Biochemist: Which surface does this antibody Fv cover on its target, a heavy-metal-associated domain-containing protein from Aureivirga?

The target sequence is MKIQYFFILIFASLFFSCQSKETKPKETIKTEKQQTGIVQKTYKLDQFKQSCCIKIVDYSLKKIDGLEKIEADVKNQTLSVWYDSSKCDEAKIQEAINKTPYKIVK

The starting VH and VL are VH: EVKLHQSGAELVNPGASVKISCKAPGYLSRWVFIEWVKQRPGHGLEWIGEIWTDNGKTNYNEKFKDKATFTADTSSNTAYMQLSSLTSDDSAVYYCAKDNMRYWGQGTTVTVSS VL: DIELTQSPSSMYASLGERVTITCKASQDVYSYLNWFQQKPGKSPKTLIYHTDNLEDGVPSRFSGSGSGQDYSLIISSLEFEDMGIYYCLQTYGDPLTFGGGTKLELK

Structural biologist: Mainly a helical stretch, with a neighbouring strand and loops. All structures and outcomes here are computed, not measured. Numbering runs sequentially along each chain. The starting design, our current lead, has no reliably modelled binding position.

Biochemist: Is VH W31D/N100I predicted to be neutral for binding?

Structural biologist: No, it's detrimental. CDR-H1 trades a large aromatic for an acid, and CDR-H3 an amide for a branched hydrocarbon. Neither design docks convincingly, so contacts can't explain the loss.

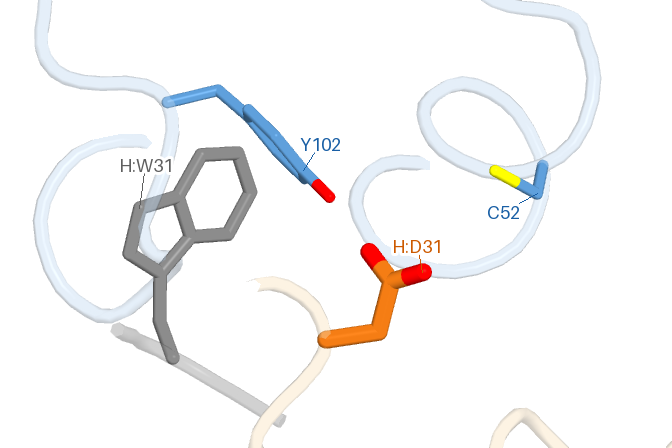
VH W31D near target C52 and Y102, with the old binder overlaid on the new pose, the old side chain gray, the new one orange and target residues blue. Each close-up shows one of several predicted models, with close polar atoms joined by dashes; the description keeps to bonds found in a majority of the models.

Biochemist: Is VL Y49F favourable or unfavourable in the model?

Structural biologist: Neither; it looks neutral. This framework ring loses its hydroxyl, and the placement stays uncertain. We keep the starting design.

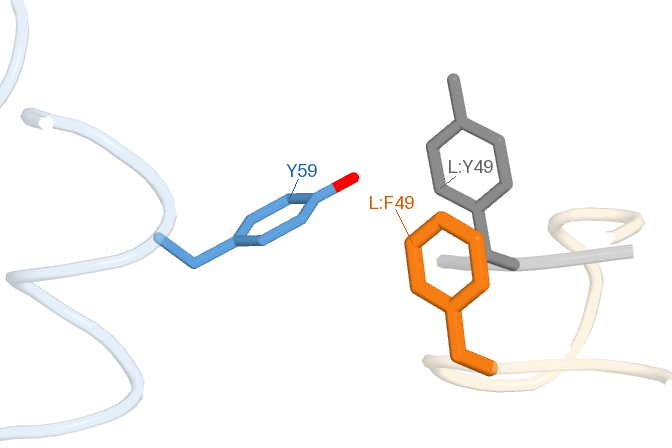
VL Y49F with target Y59.

Biochemist: What does VH N100Q with VL T51S do to predicted affinity?

Structural biologist: It raises it, and this mutant becomes the current lead. The Fv now has a well-defined pose, with VH Q100 lying against target Y59. Glutamine's extra methylene may help it reach the ring. VL S51, in CDR-L2, makes no consistent contact, but the edits come together, so neither can take the credit.

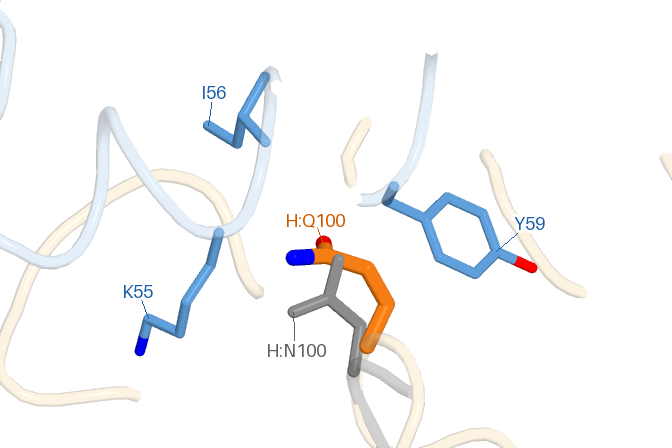
VH N100Q with target K55, I56 and Y59, the old binder overlaid on the new pose.

Biochemist: Would VH F33I/E35Q/E50L strengthen the modelled grip?

Structural biologist: No, it weakens it greatly, and the defined pose is lost. In the current lead, VH F33 rests on target K55 and D58. VH E35 and E50 each form a salt bridge with K55, and E50 also hydrogen-bonds to target S51. Removing both acids probably leaves the lysine's charge uncompensated, though the ring is removed too.

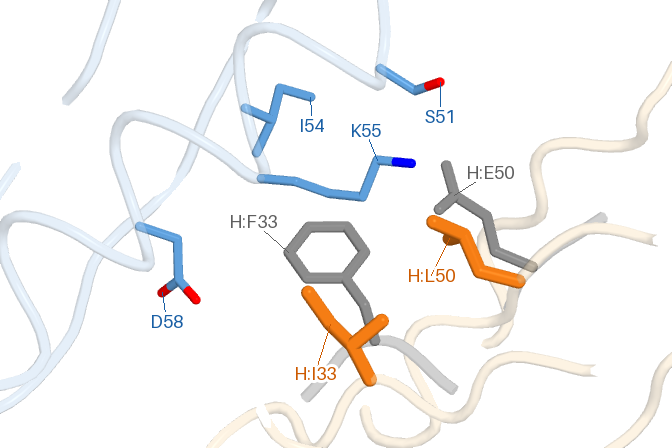
VH F33I and E50L overlaid on the earlier pose, with target S51, I54, K55 and D58.

Biochemist: Would VH Y27L with VL Y32F be expected to mature affinity?

Structural biologist: No, it erodes it, and the docking becomes unreliable. VH Y27 has no regular contact with the target, while VL Y32, in CDR-L1, sits against target I56 and P101. Phenylalanine keeps that ring, so the lost packing has no obvious cause. The missing hydroxyl or a change in CDR-H1's shape could be responsible.

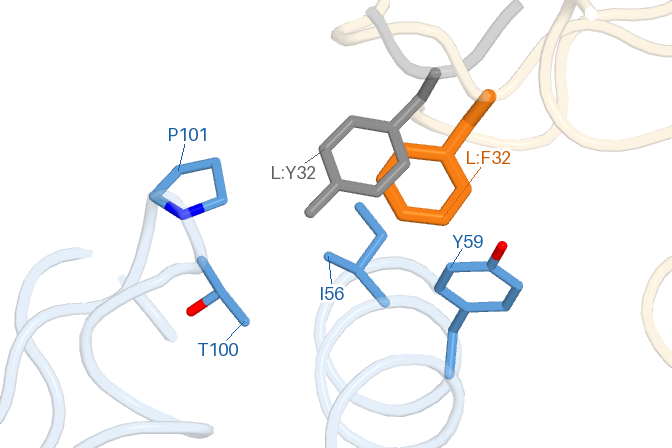
VL Y32F with target I56, Y59, T100 and P101.

Biochemist: Is VH Q100I with VL G93S neutral in the prediction?

Structural biologist: No, it's strongly detrimental, leaving no dependable pose. VH Q100 gives up its place against target Y59, and VL G93, which only grazes target C52, gains a side chain. Both mutants with isoleucine at VH 100 fare worse, suggesting that a flexible amide suits the site better, but each carries another edit.

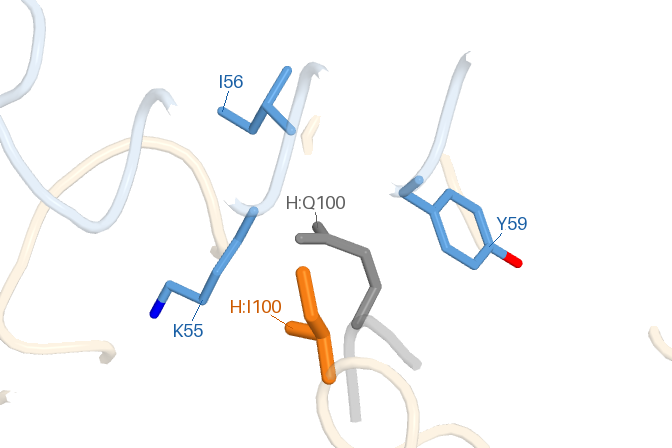
VH Q100I overlaid on the earlier pose, with target K55, I56 and Y59.

Biochemist: Does VH E50D come out favourable or unfavourable for predicted binding?

Structural biologist: Very favourable, and it becomes the current lead. This CDR-H2 acid keeps its packing and salt bridge with target K55 while losing the hydrogen bond to target S51. As a lone edit, it owns the gain. Aspartate is a methylene shorter, so I infer that it leaves the lysine a better fit while still pairing with its charge.

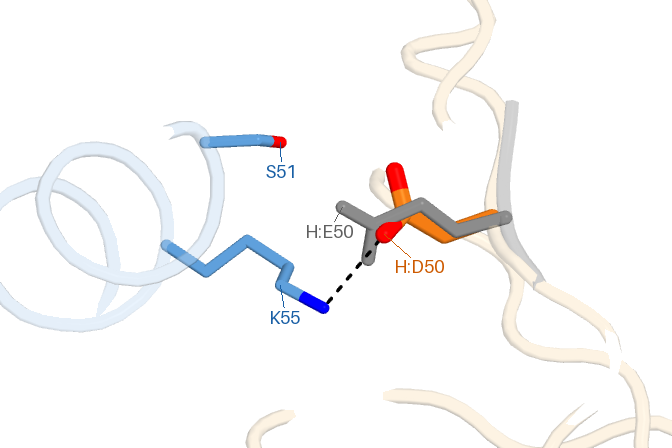
VH E50D with target S51 and K55.

Biochemist: What does VH L28D with VL Y30M/S31I do to computed affinity?

Structural biologist: It raises it, and all three edits carry forward in the current lead. VL Y30 only brushes target P101, whereas M30 packs against it, plausibly because a flexible, nonpolar chain can mould to the proline ring. VL Y92 also gains contact with P101, VH W52 with target E71, and VH Q100 with target I56. Positions VH 28 and VL 31 make no lasting contact before or after, though indirect contributions remain possible.

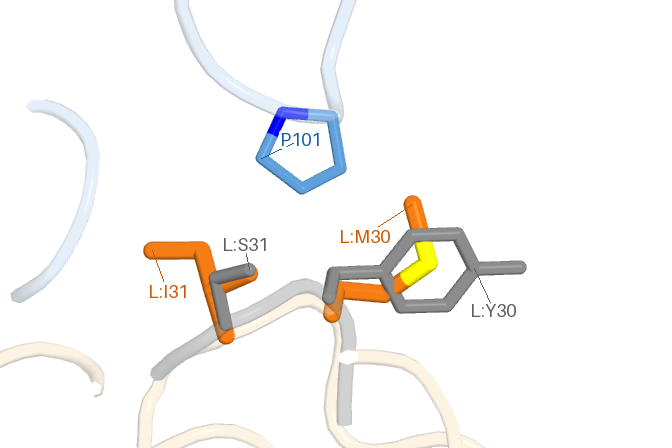
VL Y30M and S31I with target P101.

Biochemist: Would VH F33Y/E35Y with VL Y32K tighten the predicted grip?

Structural biologist: No, it weakens it sharply, and the Fv no longer settles into place. VH F33, which covers target I54, K55 and D58, gains a hydroxyl. A bulky ring replaces VH E35 and its salt bridge to K55. VL Y32 becomes a charged residue beside the nonpolar target I56 and P101. Any of these could hurt.

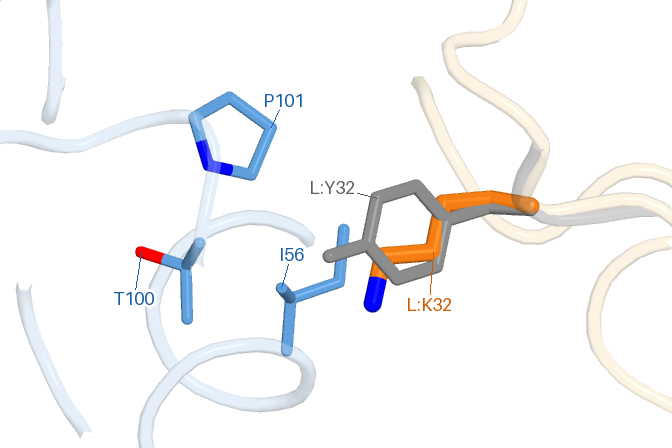
VL Y32K overlaid on the earlier pose, with target I56, T100 and P101.

Biochemist: Would the model count VH V32T/D54G with VL G93D as affinity-maturing?

Structural biologist: No, affinity stays flat, so the current lead stands. VH V32 just skims target K62, while T32 packs against target D58 and hydrogen-bonds to it. VL D93 hydrogen-bonds to target Q50, and VH 54 has no stable contact either way. The pose shifts: VH R30 reaches K62 and VL D94 forms a salt bridge with target K55, but VL Y92 leaves target P101. The gains may be offset by that loss, or by the cost of taking polar groups out of water.

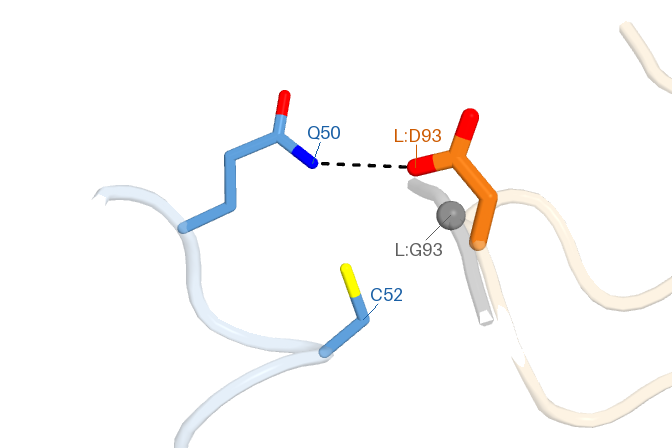
VL G93D with target Q50 and C52.

Biochemist: Is VH D54G with VL G93D, keeping VH V32, predicted to be neutral?

Structural biologist: Yes, neutral, and it isn't kept. VL D93 again bonds to target Q50 and VL D94 pairs with target K55, while VH Q100 loses its packing on target I56. Comparing these two mutants suggests that VH V32T adds little, despite its hydrogen bond.

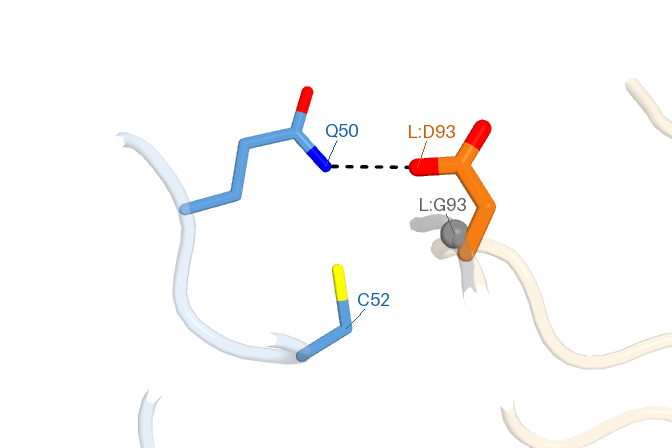
VL G93D with target Q50 and C52.

Biochemist: Is VH F33I with VL Y32F/L96P favourable or unfavourable, as modelled?

Structural biologist: Unfavourable. VH I33 still touches target K55 and D58 but loses the ring's reach to target I54. VL F32 keeps the packing on target I56 and P101, so that contact doesn't need the hydroxyl. VL P96 sits against target C52, which leucine only grazes. VH R30 gains target K62 and VL D94 gains target Q50, but VH W52 comes off target E71 and A72, and VH N59 stops packing on target S51. Loosening along CDR-H2 may explain the decline, though I can't assign it to one edit.

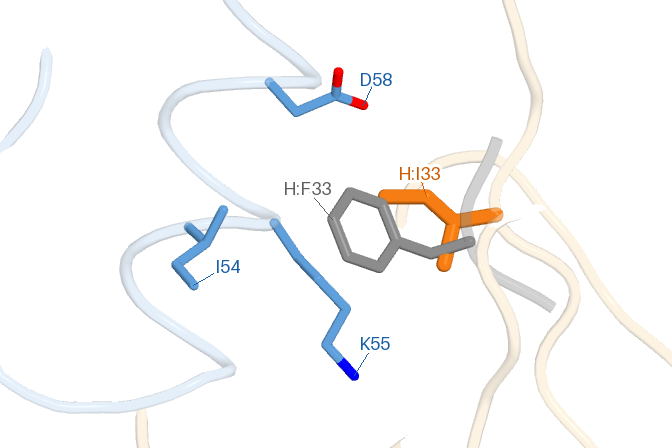
VH F33I with target I54, K55 and D58.

Biochemist: What does VL T91L do to expected affinity?

Structural biologist: Nothing meaningful; it holds steady, and we keep threonine. Both side chains at this CDR-L3 position make only glancing contact with target C52 and I56, so the added hydrocarbon apparently buries little more surface.

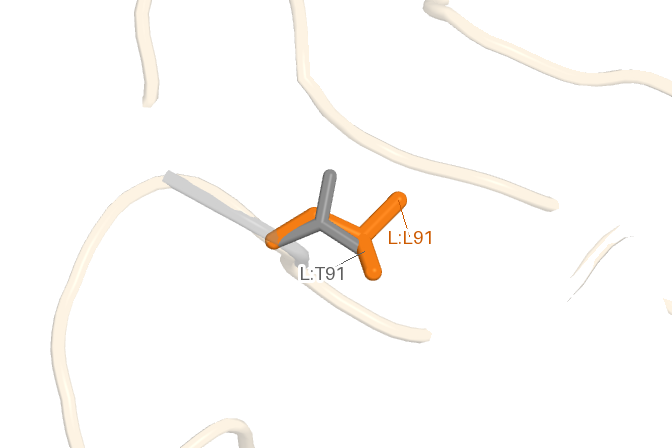
VL T91L, with no target residue close enough to be drawn.

Biochemist: Would VH D28H strengthen the computed grip?

Structural biologist: No, binding stays roughly where it is, and the current lead is unchanged. Neither side chain engages the target consistently, and the acid seems dispensable. Nearby VH R30 gains a hydrogen bond to the backbone of target K62, without evident benefit.

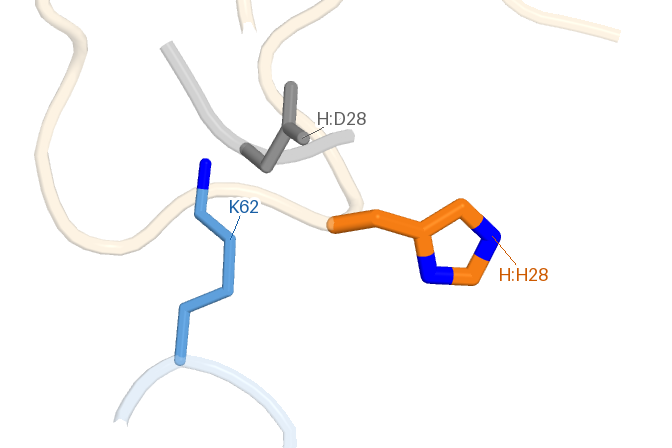
VH D28H with target K62.

Biochemist: Would VH D50M/N59W with VL Y49G be predicted to mature affinity?

Structural biologist: No, it erodes it severely, and the pose becomes uncertain. Methionine can't replace the salt bridge from VH D50 to target K55. Tryptophan puts a large ring where VH N59 packs against target S51 and hydrogen-bonds to it. Glycine removes VL Y49, which lightly touches target Y59. The lost charge is a likely contributor, as with VH E50L, though neither edit appears alone.

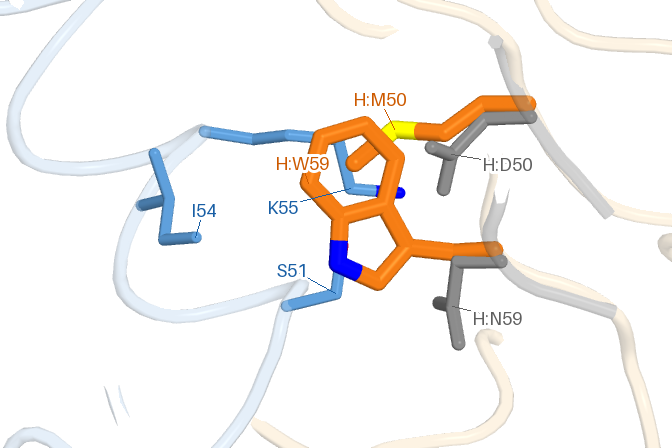
VH D50M and N59W overlaid on the earlier pose, with target S51, I54 and K55.

Biochemist: Which design comes out best overall?

Structural biologist: The one with VH L28D/E50D/N100Q and VL Y30M/S31I/T51S. It is predicted to bind far better than the start, with a confidently modelled interface.

Its sequence is VH: EVKLHQSGAELVNPGASVKISCKAPGYDSRWVFIEWVKQRPGHGLEWIGDIWTDNGKTNYNEKFKDKATFTADTSSNTAYMQLSSLTSDDSAVYYCAKDQMRYWGQGTTVTVSS VL: DIELTQSPSSMYASLGERVTITCKASQDVMIYLNWFQQKPGKSPKTLIYHSDNLEDGVPSRFSGSGSGQDYSLIISSLEFEDMGIYYCLQTYGDPLTFGGGTKLELK

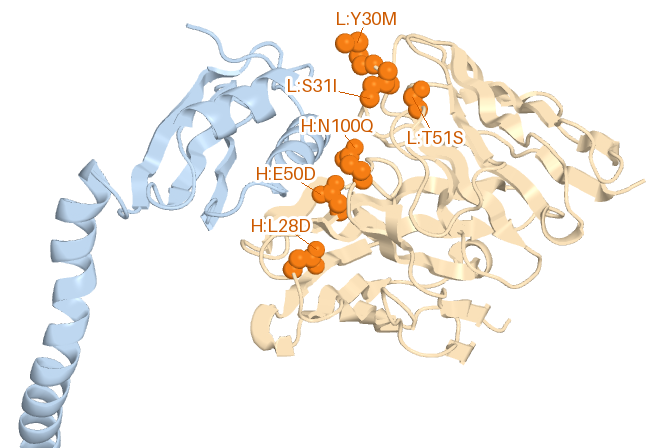
The final complex, with the target pale blue, the binder pale orange and side chains that differ from the start as orange spheres.

Biochemist: So what does this target want from a binder?

Structural biologist: The predictions favour acids around target K55, at VH 35 and 50, with the shorter aspartate at 50 as the clearest single gain. They favour aromatics alongside: VH F33 over target I54, K55 and D58, VH W52 across I54 and strand residues I70 to A72, and VH W31 against L67 and I70, with a hydrogen bond to D58.

Target Y59 is surrounded by VH D99, Q100 and R102 and VL H50, with glutamine the preferred side chain among those tried at VH 100. Target P101 takes nonpolar packing from VL M30, Y32 and Y92. Around these, VH K57 pairs with target E71, VH D99 with target K62, VH N59 bonds to target S51, and VL D94 to the backbone of target S51 and C52.

The modelling argues against removing the acids beside target K55 and, more tentatively, against isoleucine at VH 33 or 100 or lysine at VL 32, since all these come with other edits. Extra hydrogen bonds at the rim bring no predicted gain in these mutants.